Biochemist: The target is G/U mismatch-specific DNA glycosylase: MDQQTEITEQPSGLAEILAPGLSVVFCGLNPALTAHRDGHNFSNRSNRFWRVLHLAGFTPRLLRAEEEREMLDFGLGLTSAVSHPTKSANELTKQDYITAAPVLEEKIRRLAPGNLAFLGKAAYAAISLRPQIEWGRQPDAFAGADVWVLPNPSGLNRAFDLARLTEHYREMKLAVDGSTVADG

The starting design is a 65-residue minibinder: MTRIEYYRKQIEFLREQEKLAERKRANPGATEEERRKYDENFQRIRDARRVYEAHLKAAEEEARQ

In silico complex, binder last:
Amino acid sequence: MDQQTEITEQPSGLAEILAPGLSVVFCGLNPALTAHRDGHNFSNRSNRFWRVLHLAGFTPRLLRAEEEREMLDFGLGLTSAVSHPTKSANELTKQDYITAAPVLEEKIRRLAPGNLAFLGKAAYAAISLRPQIEWGRQPDAFAGADVWVLPNPSGLNRAFDLARLTEHYREMKLAVDGSTVADG
Amino acid sequence: MTRIEYYRKQIEFLREQEKLAERKRANPGATEEERRKYDENFQRIRDARRVYEAHLKAAEEEARQ
């Protein structure tokens, strides 16, 4: 079984959505893969990120890409595993993720979110030195944050229809909402 | 895997990548644009390795208490 192609469109650079103490920071692959020329994350029409956040209960309504900074009002943020742009996800290598990981680690340690969610397996597989990653909560923290690996919300990810995608994101949402009670 | 073991493995990987990047940087057949990209890649690898080494040192200090 070869590695799933975690491809998104090839947009230009974009801003991160971060603040201290967020409940969840979502971590895409890199800016060029998560942005389009209008400068907003997940703005291409085939990406299901905003819809799945709403359906899973992370946001109380469907956010438009131009409203992306409202994520902060709901305790949510967005960053990328790799800071330099590429034309496609297939150009990203294990080295790319590993060389970028210290920047991500410093950022997460400083901002101290409760949870860090990688969108797809590729970045965390490289960073964790584990080529076989299960979906969901991971056993080890990253820079003090609990780690989740969720399916890539790209419409190109045919392994997950919207319902299955939503199930994984909802599982995380429920765990995050009840973390102090459920985890005890 | 302990944090110390983790940082050591990442440093080992980056040292190997650093050797490969140095060879590409030294290749006399590269165009000027390719050389710029190779130099940037080499510096990125070296910078990342140094950060991991700092993290390793900190983790080792914490383990000694």

How does it sit on the target?

Structural biologist: It has no placement we can trust. All the structures and binding effects here are computed, with none measured in the lab.

Biochemist: The first step is Y52→M, in the binder's second helix. What does it do?

Structural biologist: It is expected to hurt. Methionine replaces an aromatic ring and its hydroxyl with a flexible chain, but neither version docks convincingly, so contacts cannot explain the difference. We keep the starting design.

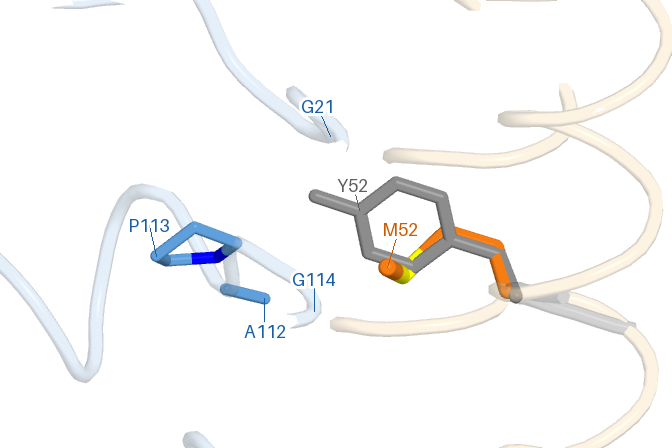
Y52→M near target residues G21 and A112 to G114, with the old binder laid onto the new pose, the old side chain gray, the new one orange and the target blue. The close-ups each come from a single predicted structure, whose polar contacts are dashed; some don't hold up in repeat predictions, and the text doesn't count them.

Biochemist: What about Q10→N, in the first helix?

Structural biologist: That design is predicted to bind far more tightly and becomes the best design so far. A definite pose appears, with N10 resting on the target's I98 and hydrogen-bonding to the backbone of I127. Asparagine is one carbon shorter than glutamine, which may put its amide at the right distance.

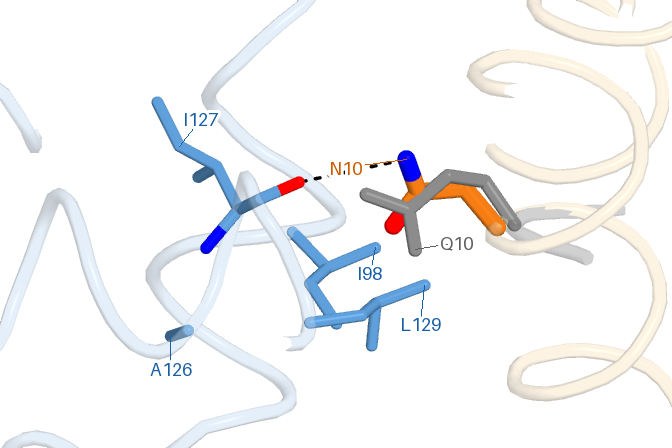
Q10→N with the target's I98, I127 and L129.

Biochemist: Building on N10, what happens with R44→D in the second helix?

Structural biologist: It is expected to hurt badly. R44 forms a salt bridge with the target's D96 and a hydrogen bond to T99, while the variant has no reliable pose. Aspartate probably fits poorly because it is short and puts a negative charge near another one.

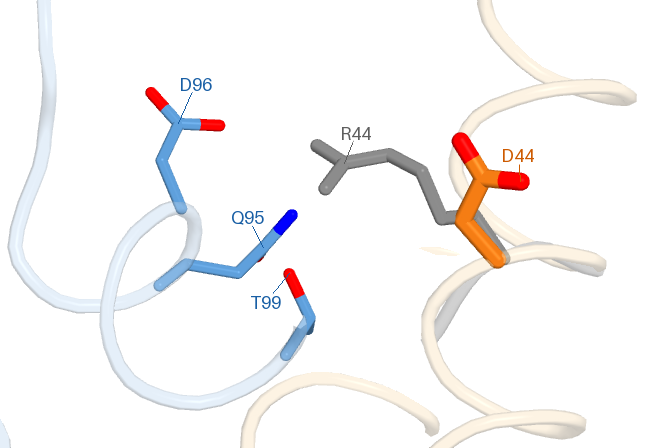
R44→D with the target's Q95, D96 and T99.

Biochemist: And I45→L + H55→F, both in that helix?

Structural biologist: The pair is predicted to bind more weakly. Leucine lies against the target's Q95, as isoleucine does. H55 only grazes P102, E105 and E106, whereas phenylalanine packs against P102 and E105, but the binder's N10 loses its hydrogen bond. A nonpolar ring may be a poor neighbor for glutamate, though either mutation could be responsible.

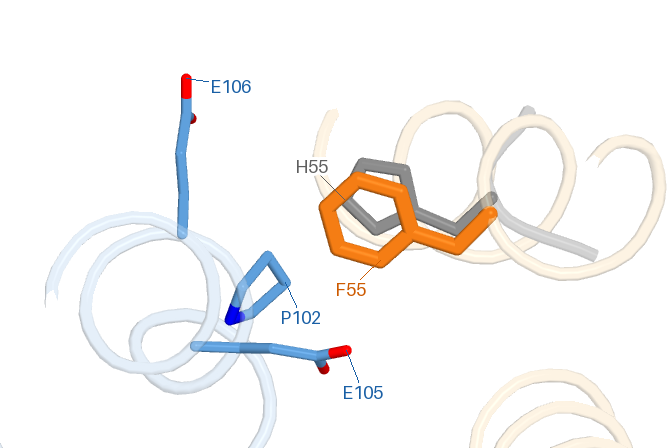
H55→F with the target's P102, E105 and E106.

Biochemist: How does R3→I + N10→D fare in the first helix?

Structural biologist: We expect it to hurt a great deal, and the docking becomes uncertain. R3 only brushes the target's E105, while N10 contacts I98 and the I127 backbone. Aspartate keeps asparagine's shape but cannot donate a hydrogen bond, and its charge may be unwelcome beside isoleucine. Losing the arginine could contribute too.

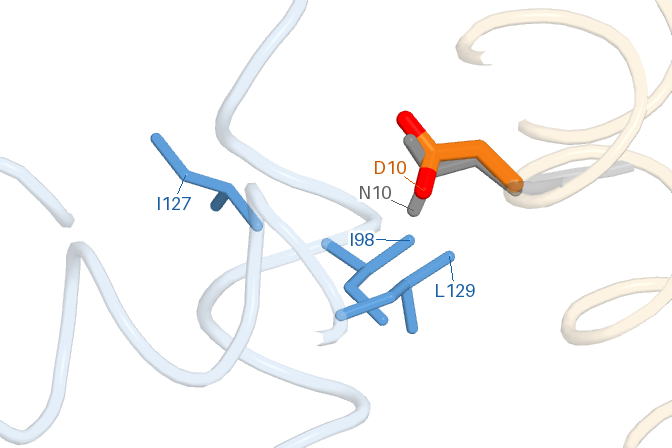
N10→D near the target's I98, I127 and L129, with the variant laid onto the earlier pose.

Biochemist: What about M1→Q, in the loop at the binder's tip?

Structural biologist: Predicted binding is much weaker, with no dependable pose. M1 hydrogen-bonds to the target's D140 through its own backbone, which glutamine could also do, so the contacts leave this result unexplained.

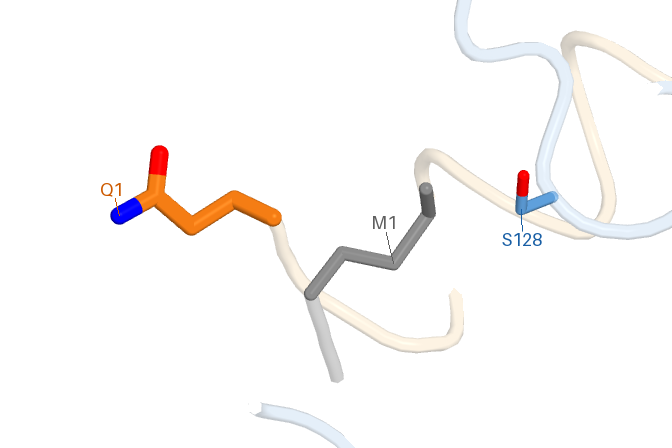
M1→Q with the target's S128.

Biochemist: Suppose the second helix takes I45→M + Y52→M.

Structural biologist: That is expected to hurt severely, and the binder no longer settles in one place. In the best design so far, I45 packs against the target's Q95, while Y52 covers I98 and P102 and hydrogen-bonds to the I98 backbone. Methionine has neither the flat ring nor the hydroxyl, a plausible cost, although the two mutations are not separated here.

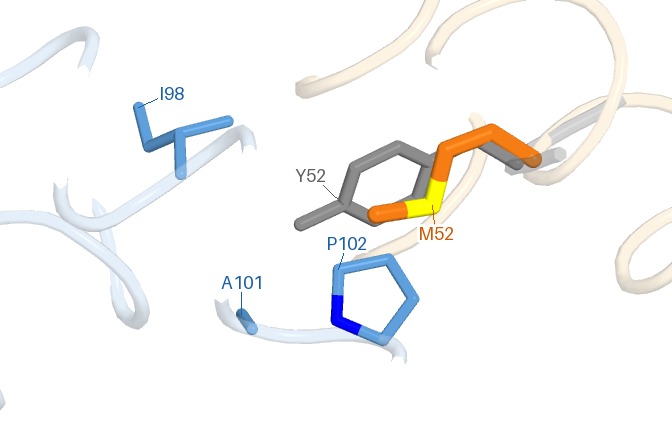
Y52→M near the target's I98, A101 and P102, with the variant laid onto the earlier pose.

Biochemist: What comes of M1→Y + F13→A?

Structural biologist: This variant is predicted to bind far more weakly and lacks a credible pose. F13, in the first helix, spreads across the target's K94, Q95 and I98, a surface that alanine's methyl group could hardly cover. M1, with its backbone bond to D140, changes too, so the blame may be shared.

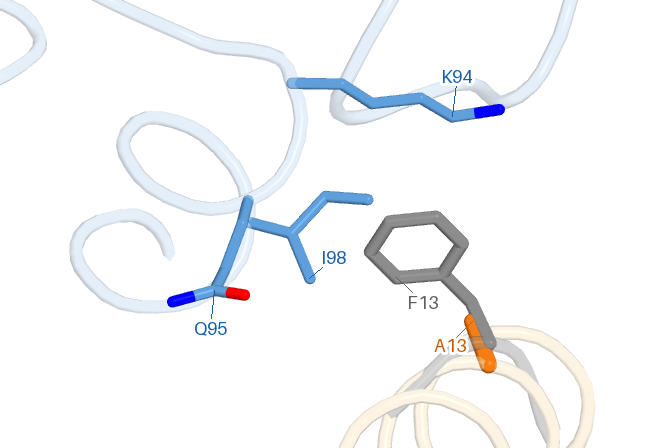
F13→A near the target's K94, Q95 and I98, with the variant laid onto the earlier pose.

Biochemist: And R44→Y + A48→H, a turn apart on the second helix?

Structural biologist: Together they are expected to hurt greatly, leaving the placement unresolved. Tyrosine cannot reproduce R44's salt bridge to the target's D96. A48 sits against T99, where a histidine ring may be too bulky. Either could account for the loss.

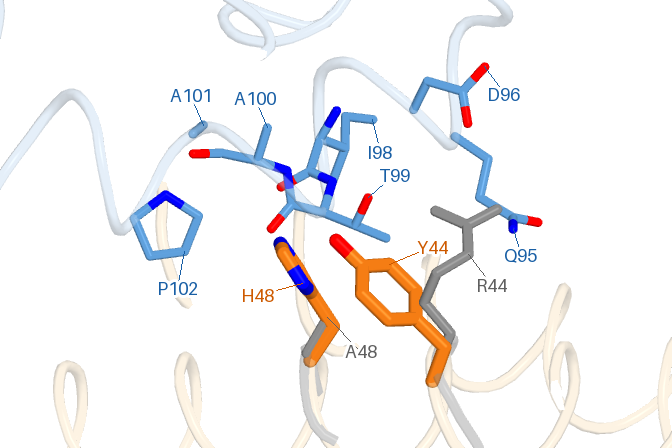
R44→Y + A48→H near target residues Q95, D96 and I98 to P102, with the variant laid onto the earlier pose.

Biochemist: What does Y6→R + F13→Y do in the first helix?

Structural biologist: It is expected to help, and both mutations carry forward. Y6 only skims the target's A101, E105, I127 and F142, but arginine makes a salt bridge with E105. Y13 keeps the ring's packing on K94, Q95 and I98 and adds a hydrogen bond to the Q95 backbone. Either gain could matter. N10 loses its bond to I127, which suggests that bond is dispensable.

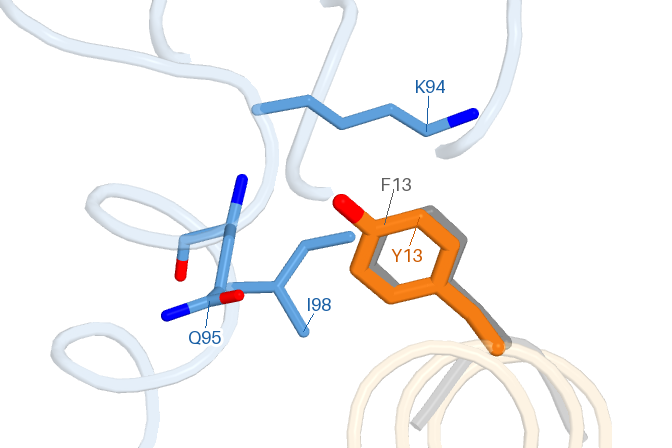
F13→Y with the target's K94, Q95 and I98.

Biochemist: From that design, what about Y13→A alone?

Structural biologist: The prediction is for much weaker binding, without a convincing pose. Alanine removes both the ring lying across the target's K94, Q95 and I98 and the hydroxyl that reaches Q95's backbone. With nothing else changed, this is good evidence that the side chain anchors the modelled interface.

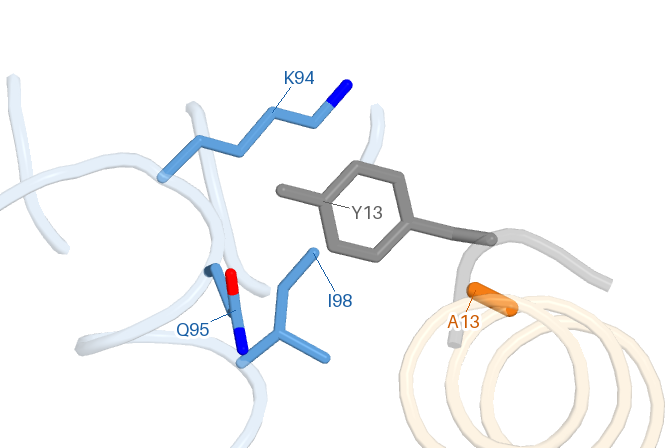
Y13→A with the target's K94, Q95 and I98.

Biochemist: How about N10→W + N41→I, one in each helix?

Structural biologist: They are expected to hurt considerably, and no reliable docking remains. N10 fits against the target's I98, where tryptophan may be too large. N41 hydrogen-bonds to Q95, which isoleucine's side chain cannot do. We can't tell which matters more.

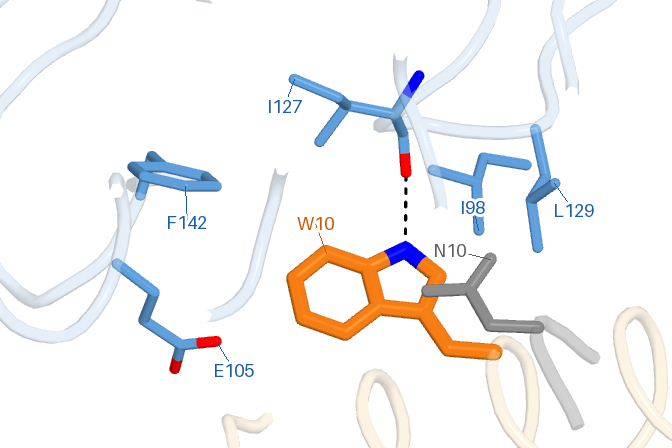
N10→W with the target's I98, E105, I127, L129 and F142.

Biochemist: And K9→M + Y13→Q, in the first helix?

Structural biologist: The design is predicted to bind much more weakly, and its position becomes uncertain. K9 leans on the target's L129, something methionine could in principle also do. Glutamine can make hydrogen bonds but lacks Y13's broad face. That fits the alanine result, though the lysine mutation may play a part.

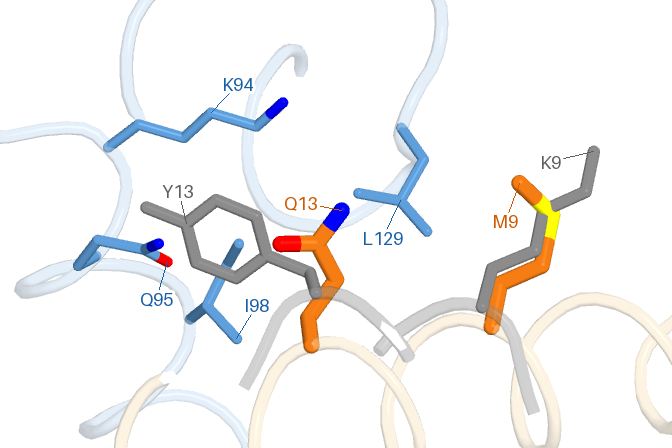
Y13→Q + K9→M with the target's K94, Q95, I98 and L129.

Biochemist: What is the effect of R6→I + V51→E?

Structural biologist: It is expected to hurt a lot, although the binder stays docked. Position 6 trades its salt bridge with the target's E105 for packing on L129. In the second helix, E51 touches P102 as valine does, but brings a negative charge toward an acidic stretch of the target. The binder's R3 is no longer close to the like-charged R109, yet that apparently cannot make up for the other changes.

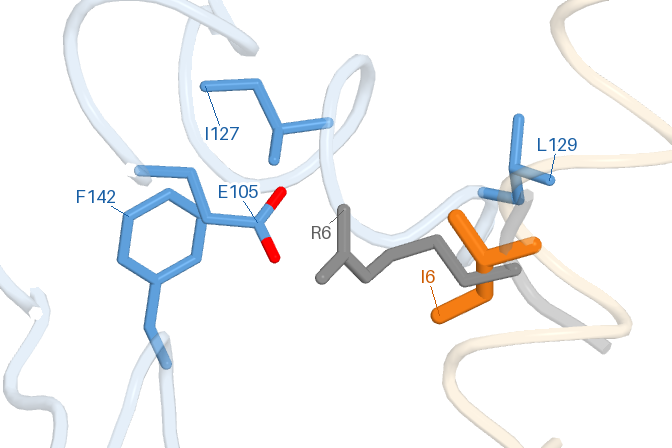
R6→I with the target's E105, I127, L129 and F142.

Biochemist: What happens with Y7→N + Y52→L, replacing a tyrosine in each helix?

Structural biologist: Far weaker binding is predicted, and the binder shifts. Y7 packs against the target's E105 and hydrogen-bonds to it, whereas N7 finds no lasting partner. L52 gives up the tyrosine's hold on I98 and P102 and merely grazes P20. The binder's R6, K9 and N10 also lose their contacts with E105, L129 and I98, respectively. One or both tyrosines probably hold the helices in position.

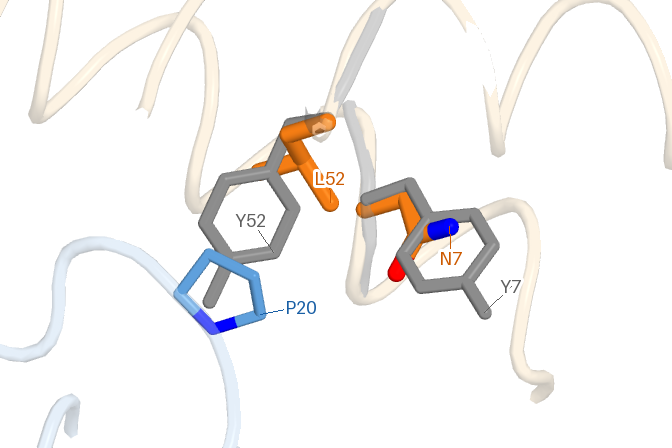
Y52→L + Y7→N with the target's P20, the old binder laid onto the new pose.

Biochemist: What about I45→V + H55→R, in the second helix?

Structural biologist: This pair is predicted to bind more tightly, giving a new best design so far. The smaller valine still packs against the target's Q95. R55 keeps histidine's contact with P102 and adds both a hydrogen bond to its backbone and a salt bridge with E105. A long, positive side chain seems well suited here, though we can't separate its effect from valine's.

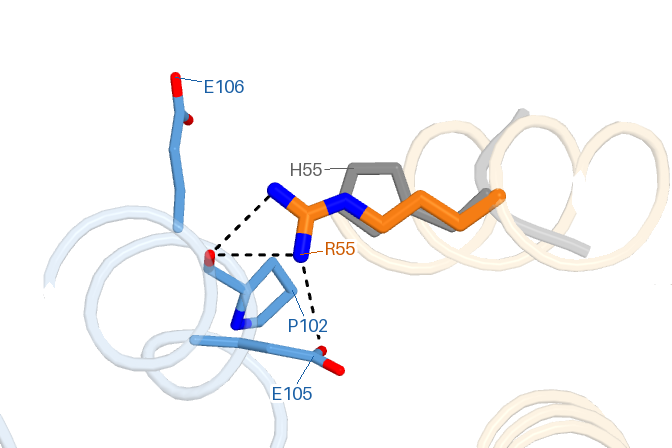
H55→R with the target's P102, E105 and E106.

Biochemist: On that background, what does V45→L do?

Structural biologist: It is expected to hurt. Both residues pack against the target's Q95, and the binder's Q17 even gains packing and a hydrogen bond there, so the contacts don't explain the loss. Position 45 may prefer branching next to the backbone, as in valine and isoleucine, which would fit the earlier leucine and methionine variants.

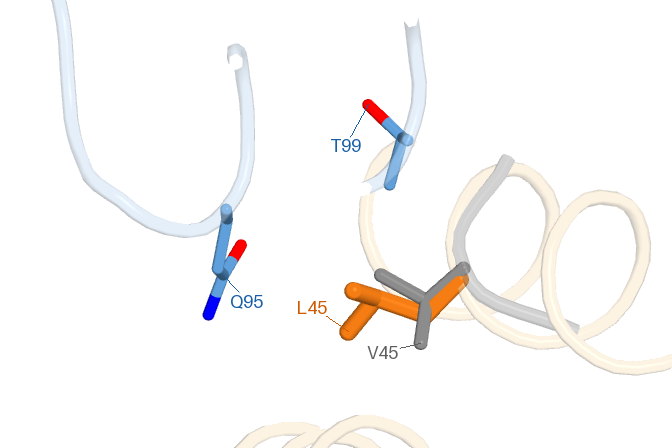
V45→L with the target's Q95 and T99.

Biochemist: And E12→A, in the first helix?

Structural biologist: Predicted binding is essentially unchanged. Neither side chain has a steady contact with the target, and the binder's R6 loses its packing on I127 with little apparent cost. We keep E12.

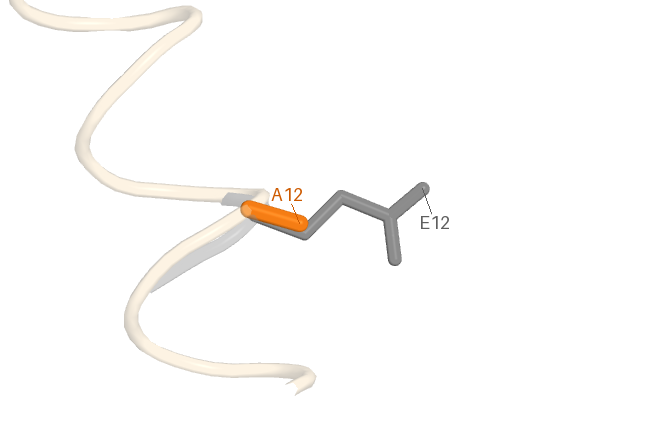
E12→A, with no target residue close enough to be drawn.

Biochemist: Which design comes out best overall?

Structural biologist: The one carrying Y6→R + Q10→N + F13→Y + I45→V + H55→R. It has a confident modelled interface and is predicted to bind far more tightly than the start.

Its sequence is: MTRIERYRKNIEYLREQEKLAERKRANPGATEEERRKYDENFQRVRDARRVYEARLKAAEEEARQ

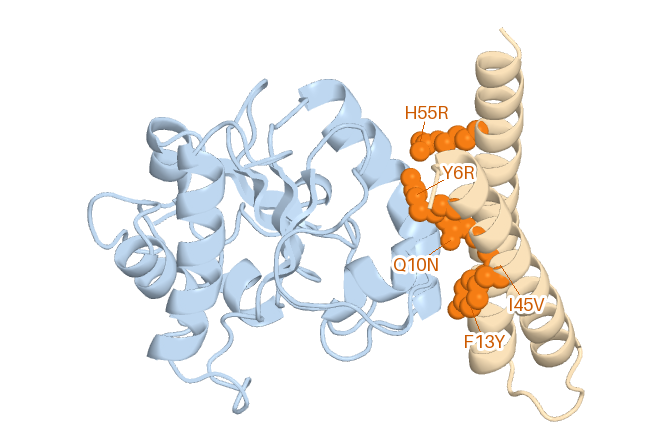
The whole final complex, with the target pale blue, the binder pale orange and the side chains that differ from the start as orange spheres.

Biochemist: So what does this target want from a binder?

Structural biologist: The predictions favor two helices gripping the target's helical surface from K94 to E105, with further contacts around I127, L129, D140 and F142. The target's I98 is central, covered by the binder's N10, Y13, L14 and Y52. Tyrosine suits positions 13 and 52, where it combines broad packing with a hydrogen bond to the target's backbone, and position 10 favors a short, neutral amide.

Around the target's E105, the predictions favor arginines at binder positions 6 and 55 and the hydrogen-bonding Y7. Elsewhere on the binder, N41 offers an amide to Q95, and compact nonpolar V45, A48 and V51 fit against Q95, T99 and P102. M1 and R44 are worth keeping, although R44's salt bridge is not among the final contacts.

They disfavor losing the interface tyrosines, adding acidic residues at binder positions 10, 44 or 51, putting bulky rings at 10 or 48, and using leucine at 45. Several of those warnings rest on paired mutations, so the firmest are to avoid alanine at 13, aspartate at 44, glutamine at 1 and leucine at 45.